# Mutating a minibinder against a putative Brachyspira glucosamine-6-phosphate isomerase

Target sequence (possibly one domain of the protein): MNIYIADSYQDYTVFTAKHILNFLEKKQEKKEKLYISVSSQDDTKDIYKEIIENVKNYKINFKNIFIFQQSEYIGLPPTDKNSKAYLLKENLLSKIDIPEENVFLFDGSGDESQMDKQLDIIKKIGRFDVIWYSLTADSTSAGNERMSSLSSLFRIKTLSEHSINEIKDKFEDESKVPTTVFSMGMGFIDMVDTVLLTSSGINNSCSLRDCLEYGISNSSPLSKLQKHSDVTVIADYESSLRLSSQTVFMKIEKNIK

Starting binder, 63 residues: MEVEFFPDDKDAPKVALEEIFKGSILALIPANVSEENLEKARKRVRELREEGYEVVVVYTRRI

This is the structural model for those sequences.
């Protein structure tokens, strides 16, 4: 496991973006097609902005990149501004030269057979090249909230009260607030070459500690990444504040500004 | 450019990921760095930023 702690939030966004771009460039030197599962959470917006600002400096053929969405709010079509698919289109997909046939999004207003179709595609591919998880306060990503199975593939998940509360203000009518998601489960950690975990902000500091420093448990579903042979963790200073010296020795104290 | 803050130390920071920072300087600092070497690194970062370079500061440990 490689752990990177950025000195600031700005350094975190630049490092993460350039790390991803360098990974793609170097991987395409050895492999024609890359299969990538990406985060579409609101906290990734600044990373996507840095990716787009820097992408011209890298030799990446997006015609050979295949992108998979991790989760989507059930009830929201991809045209809904509050959907995760919409966010991913606005921040990334509309700004790179990727063929539509290489993009695997969910339609939250569609039926659950979409999960079986995506699972069949992934099984034919065999493995992802990278899965990028963005950590949340509940030690979760992509609807894999506390007490989620560590072996599940695609399934429908109920959102926590915390997750619902974070989005409810985006909706004028409480009856329109999503409570369930299509979700990529932790079973896909066994079907990927490289795991990338990103975490930012003080609200994620306990979740990051629980993920890295405690035993593997469904109380922290992303703790399963501790079994994976190729994991990169990128965190900002605030997200790292609960990490022990045994995990990462932190020299960032007394305002390094 | 490649920046090495601690050339005589096995824990010396080094551009660990070539090409990852096209257009930026990476200051990659071992998480177990001494307070003396950390202060040298901070001073060098300030000097480079005053010269107009974009410097990204990251602490690392392999587990």
């Amino acid at each position: 496991m490689n752990i990177y702690i950025a000195d600031s939030y700005q350094d975190y966004t630049v490092f993460t973006a350039k790390h991803i771009l360098n990974f793609l460039e170097k991987k395409q030197e050895k492999k024609e097609k890359l299969y990538i599962s990406v985060s579409s959470q609101d906290d990734t917006k600044d990373i996507y902005k840095e990716i787009i600002e820097n992408v011209k400096n890298y030799k990446i053929n997006f015609k050979n990149i295949f992108i998979f969405q991790q989760s989507e709010y059930i009830g929201l079509p991809p045209t809904d501004k509050n959907s995760k698919a919409y966010l991913l289109k606005e921040n990334l997909l509309s700004k790179i030269d990727i063929p539509e046939e290489n993009v695997f999004l969910f339609d939250g207003s569609g039926d659950e057979s979409q999960m079986d179709k995506q699972l069949d595609i992934i099984k034919k591919i065999g493995r992802f090249d990278v899965i990028w998880y963005s950590l949340t306060a509940d030690s979760t990503s992509a609807g894999n909230e506390r007490m989620s199975s560590l072996s599940s593939l695609f399934r429908i998940k109920t959102l926590s009260e915390h997750s619902i509360n974070e989005i409810k203000d985006k909706f004028e009518d409480e009856s329109k607030v999503p409570t369930t998601v299509f979700s990529m489960g932790m079973g896909f950690i066994d079907m990927v070459d490289t795991v990338l975990l990103t975490s930012s902000g003080i609200n994620n500091s306990c979740s990051l500690r629980d993920c890295l420093e405690y035993g593997i448990s469904n109380s922290s579903p992303l703790s399963k990444l501790q079994k994976h042979s190729d994991v990169t963790v990128i965190a900002d200073y605030e997200s790292s504040l609960r990490l022990s010296s045994q995990t990462v020795f932190m020299k960032i104290e007394k305002n390094i500004k | 450019m490649e920046v090495e803050f601690f050339p005589d130390d096995k824990d010396a920071p080094k551009v660990a990921l070539e090409e990852i920072f096209k257009g930026s300087i990476l200051a990659l600092i071992p998480a177990n760095v001494s307070e003396e070497n950390l202060e040298k690194a901070r001073k060098r970062v300030r000097e480079l930023r005053e010269e107009g370079y974009e410097v990204v500061v990251v602490y690392t440990r392999r587990i």

The site centers on the target's N-terminal strand, which pairs with the binder's last strand through backbone hydrogen bonds from binder Val57, Tyr59, Arg61 and Ile63. It also takes in a target helix carrying Asp11, Val14, Phe15 and Lys18, and the target's C-terminal stretch, Thr247 to Lys257.

All structures and outcomes here are computed, with no assay behind them.

## Design 1: A31V

After A31V, the binder is predicted to hold the target about as tightly as the starting design does. Binder Ala31 sits in a loop against target Phe249, and valine also reaches Val248. The extra hydrophobic contact brings no clear benefit, so alanine stays.

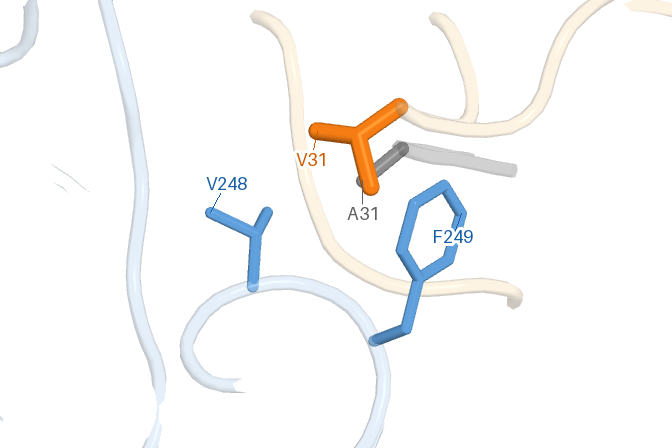
A31V beside target Val248 and Phe249, with the old side chain gray, the new one orange and target residues blue. Here and below, any dashes link polar atoms that lie close in one sampled model; the description keeps to bonds found in a majority of the models.

## Design 2: A31S, L38M, Y59H, R61K

Predicted affinity after A31S, L38M, Y59H and R61K stands level with that of the start. Binder Ser31 and Met38 make no steady contact. His59 and Lys61 preserve the binder's strand pairing: the histidine hydrogen-bonds to target Asp7, while the lysine rests on target Thr247 instead of Val248. The set looks tolerated but is not kept.

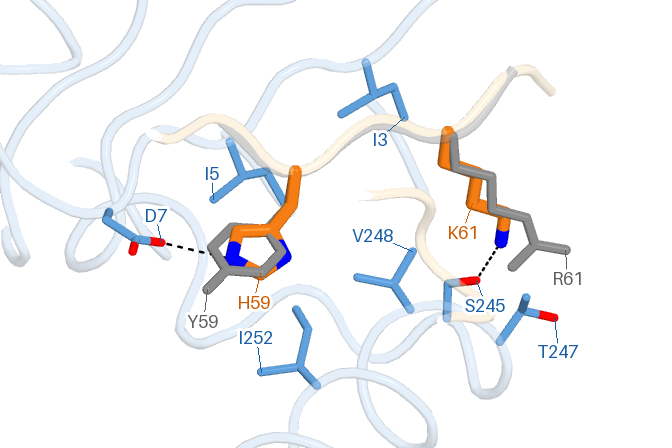
R61K and Y59H among target Ile3, Ile5, Asp7, Thr247 and Val248.

## Design 3: Y59I

Versus the start, the Y59I variant is predicted to be a far weaker binder. The backbone bond to target Ile5 survives, but packing against target Asp7 and Ile252 disappears. The pose shifts, and binder Arg42 leaves target Ile256. Since histidine is tolerated in design 2, a flat ring may fit here in a way a branched side chain cannot.

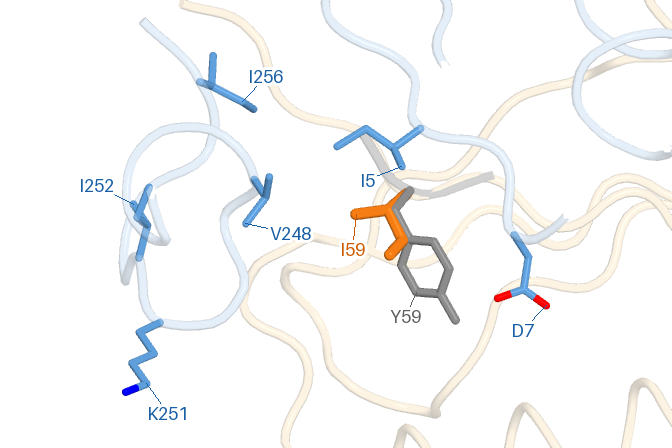
Y59I with target Ile5, Asp7, Ile252 and Ile256.

## Design 4: V58L

For V58L, the computed effect on binding is negative relative to the start. Binder Val58, in the pairing strand, lies against target Tyr4 and Phe15. Leucine keeps Phe15 but trades Tyr4 for Ala6. Valine's compact shape and preference for strands probably suit this spot better.

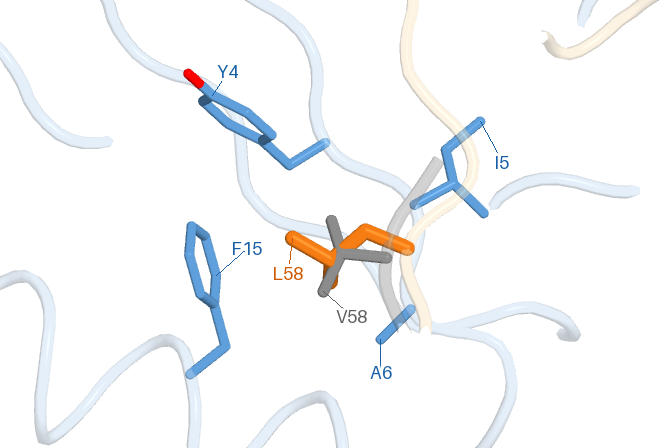
V58L with target Tyr4, Ala6 and Phe15.

## Design 5: F21M

With F21M, the modelled binder holds on about as tightly as the start. Binder Phe21 leans from a loop onto target Phe15 and Lys18. Methionine keeps both, adding target Val14 and a backbone hydrogen bond to Lys18. Either hydrophobic side chain seems adequate, and phenylalanine stays.

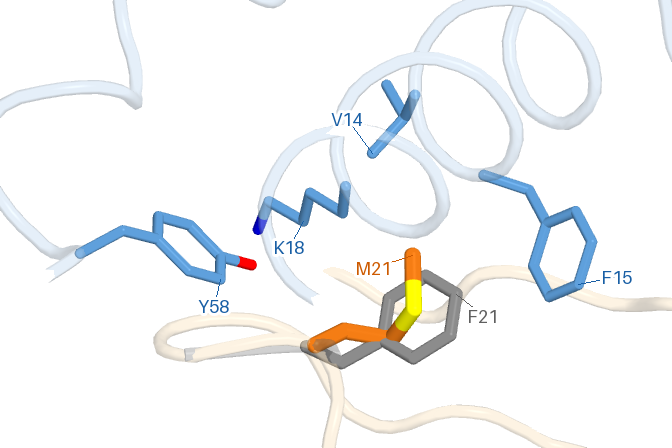
F21M near target Val14, Phe15 and Lys18.

## Design 6: L17F, I20T, L28K, Y59N

Expected affinity after L17F, I20T, L28K and Y59N falls below that of the start. Binder position 17 has no steady contact either way, and position 20 loses only glancing ones. Binder Lys28 gives up leucine's packing on target Tyr4, binder Asn59 loses target Asp7 and Ile252, and the pose moves. The missing ring echoes design 3, though no single mutation can be blamed.

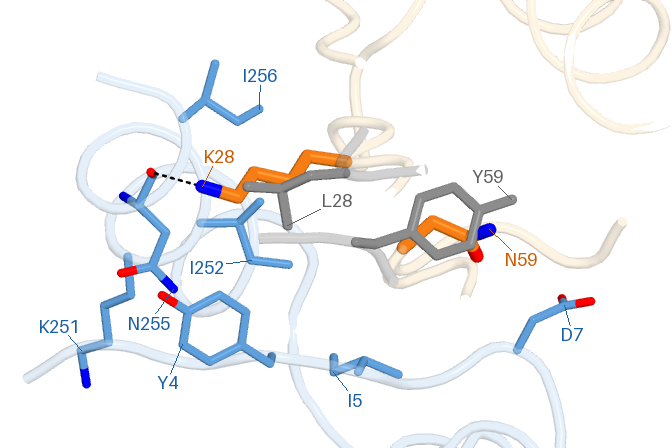
Y59N and L28K with target Tyr4, Ile5, Asp7 and Ile252.

## Design 7: I20V, F21Y, K22R, V57L

Against the start, the variant with I20V, F21Y, K22R and V57L is predicted to be the weaker binder. Binder Val20 has no steady contact, while Tyr21 additionally reaches target Asn22 and Tyr58. Binder Arg22 retains the salt bridge to target Glu25 but drops the backbone bond to Lys18. Binder Leu57 keeps valine's contacts.

Elsewhere, binder Tyr59 and Arg42 come off target Ile252 and Ile256. That may outweigh Arg42's new salt bridge to target Asp7, but the cause is not isolated.

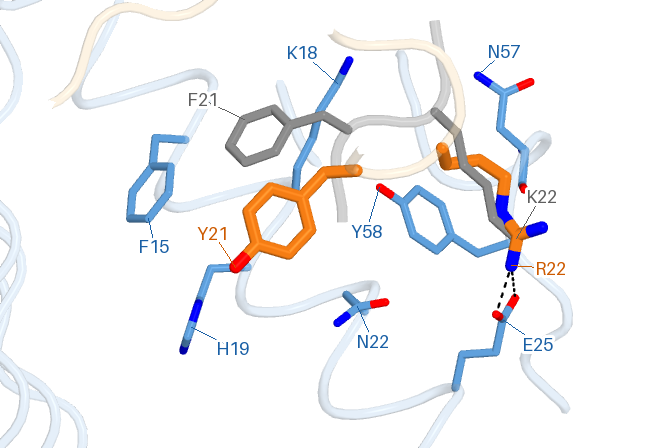
K22R and F21Y with target Lys18, Asn22, Glu25, Asn57 and Tyr58.

## Design 8: L17Q, E18Q, L26F, V58D

Together, L17Q, E18Q, L26F and V58D compute as strongly negative for binding versus the start. The variant cannot be placed reliably, so only the old contacts offer clues. Binder positions 17 and 18 have no steady ones, whereas Leu26 and Val58 both cover target Phe15. Burying aspartate there is probably costly, and a bulkier residue 26 could crowd the patch.

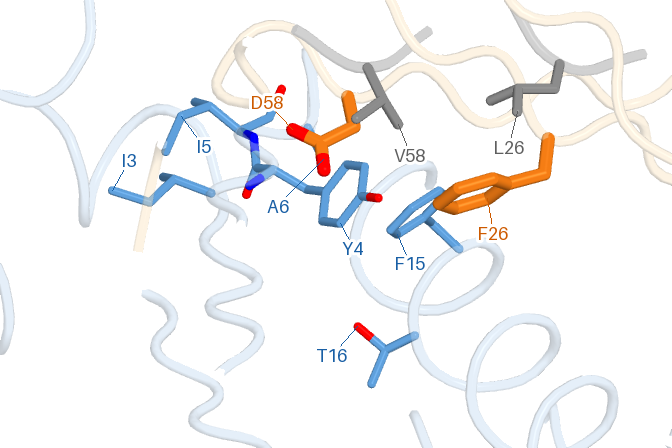
V58D and L26F laid onto the earlier design's pose, near target Tyr4, Ala6 and Phe15.

## Design 9: K22D

After K22D, the binder is predicted to grip the target more tightly than the start does. In its loop, binder Lys22 forms a salt bridge with target Glu25 and also contacts Lys18, Asn57 and Tyr58. Aspartate merely grazes Asn57, so its own contacts don't explain the gain.

The surroundings rearrange: binder Glu18 pairs with target Lys18, and binder Phe21 moves from target Phe15 to Val14 and Ala17, although some polar contacts are lost. A more negative surface may suit target Lys18. This becomes the best design so far.

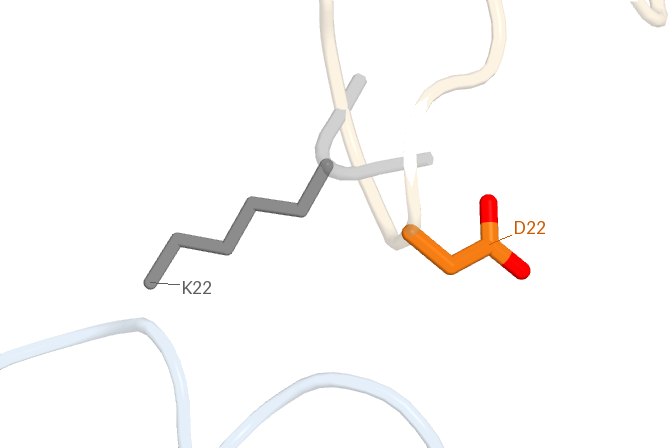
K22D with the old binder laid onto the new pose and no target residue close enough to draw.

## Design 10: E50K, E54K, T60E, R61I

Modelled affinity after E50K, E54K, T60E and R61I stands above that of the K22D design. Binder positions 50 and 54 have no steady contact before or after. Binder Glu60 still lies on target Tyr4 but lacks threonine's hydrogen bond to the Ile3 backbone.

Binder Ile61 keeps the strand pairing and exchanges arginine's hydrogen bonds to target Gln246 and Thr247 for a hydrophobic seat among Ile3, Ile5, Val248 and Met250. Binder Arg46 also gains a salt bridge to target Glu253. Better nonpolar packing is a plausible reason, but the credit belongs to the set, and all four carry forward.

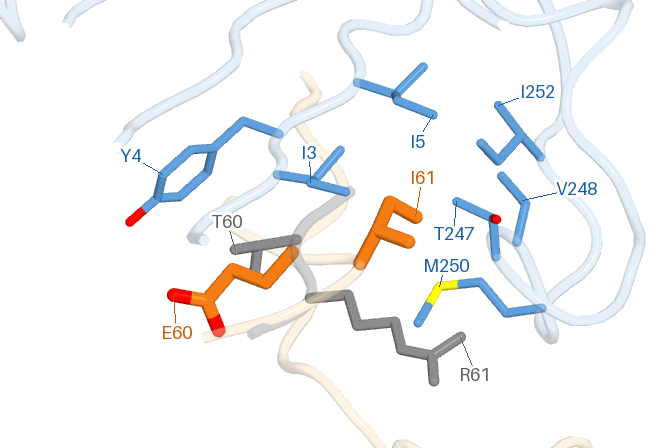
R61I and T60E with target Ile3, Tyr4, Ile5, Val248 and Met250.

## Design 11: A31K

Versus design 10, the best design so far, A31K is expected to give an equally good binder. Binder Ala31 now only brushes target Met250, and lysine does the same. As with valine earlier, this loop position seems fairly indifferent, and alanine stays.

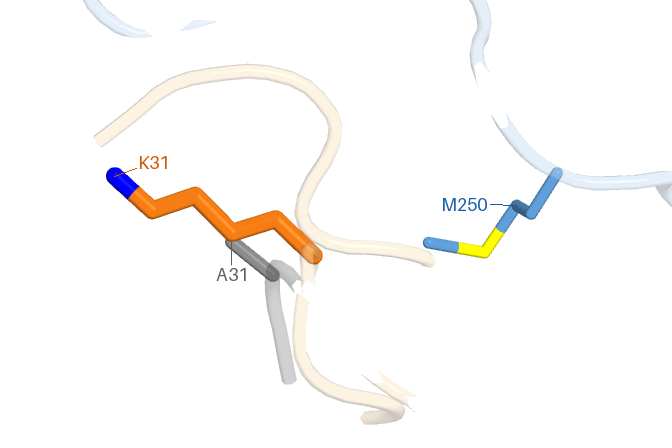
A31K beside target Met250.

## Design 12: L28I, R42K, V57A, I61D

The computed result of L28I, R42K, V57A and I61D is strongly negative for binding against design 10. No trustworthy pose emerges. All four replaced binder residues touch the target: Leu28 at Tyr4, Arg42 along the C-terminal stretch, Val57 at Asp7 and Ile256, and Ile61 in its hydrophobic seat. Aspartate in that seat is a likely problem, though the others may contribute.

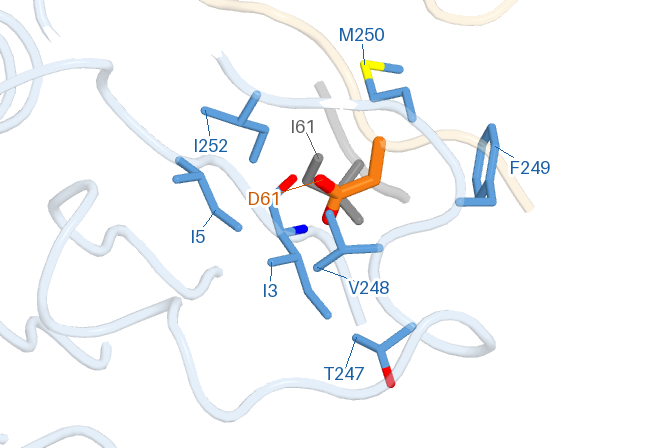
I61D laid onto the earlier design's pose, among target Ile3, Ile5, Val248 and Met250.

## Design 13: I63L

With I63L, the binder's predicted hold is about as tight as that of design 10. Its last residue moves from target Tyr4 to Met1 and Ile3, making a backbone bond to Met1. Meanwhile, binder Arg49 loses salt bridges to target Asp7 and Asp11. The changes may cancel, and isoleucine stays.

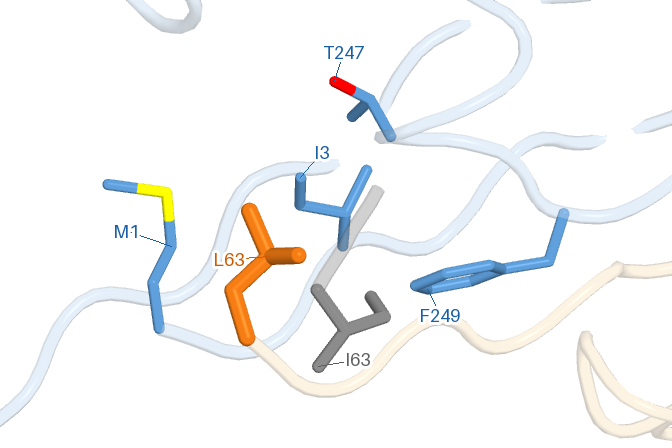
I63L near target Met1 and Ile3, with the old binder laid onto the new pose.

## Design 14: I20E

Predicted affinity after I20E sits below that of design 10. Binder Ile20, in the second strand, now rests against target Lys18. Glutamate does too, but forms no salt bridge, and binder Arg46 and Arg49 lose theirs to target Glu253 and Asp7. The new charge may pay for shedding water without gaining a partner.

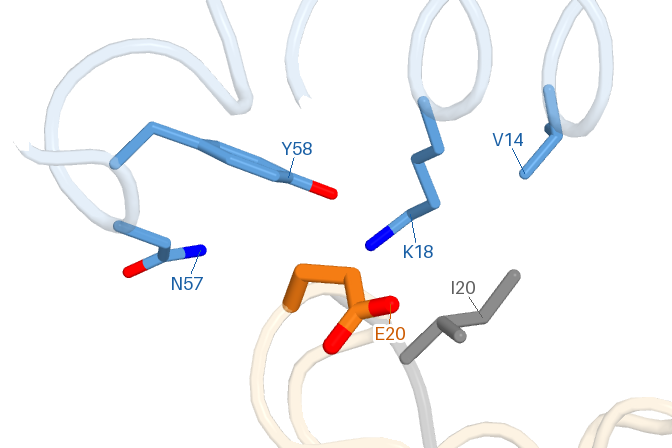
I20E with target Val14, Lys18, Asn57 and Tyr58.

## Design 15: I20D

Versus design 10, the I20D variant is predicted to be the stronger binder. Aspartate keeps the packing against target Lys18 and adds a salt bridge to it. Binder Asp22 and Ser24 also engage that lysine, while binder Glu18 lets go. Glutamate carries the same charge, so the shorter side chain probably places it better. I20D is kept.

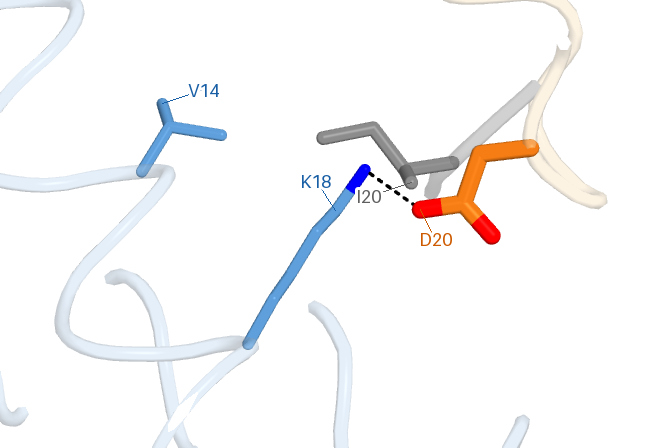
I20D beside target Val14 and Lys18.

## The final design

Design 15 is the best overall, carrying I20D, K22D, E50K, E54K, T60E and R61I. It is predicted to bind far better than the start, with a confidently modelled interface.

Final sequence: MEVEFFPDDKDAPKVALEEDFDGSILALIPANVSEENLEKARKRVRELRKEGYKVVVVYEIRI

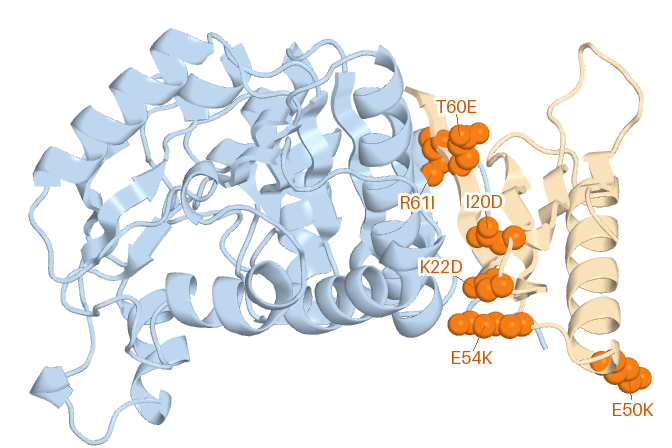
The whole final complex, with the target pale blue, the binder pale orange and side chains that differ from the start as orange spheres.

## What this target wants

The predictions favor a binder strand paired with the target's N-terminal strand through positions 57, 59, 61 and 63. They favor a ring at binder position 59 and a compact valine at 58, with binder Leu26 and Leu28 helping to cover target Phe15 and Tyr4. Hydrophobic isoleucine at 61 appears to suit target Ile3 and Ile5, although it is only tested in combination.

Around this core, they favor aspartates at binder positions 20 and 22 facing target Lys18. The final model also has binder Arg42 and Arg46 paired with target Glu253, and binder Arg49 with target Asp11. Binder position 31 offers little leverage.

They argue against isoleucine at 59, leucine at 58 and glutamate at 20. Aspartate at 58 or 61 also looks worth avoiding, though that evidence comes from combined mutations.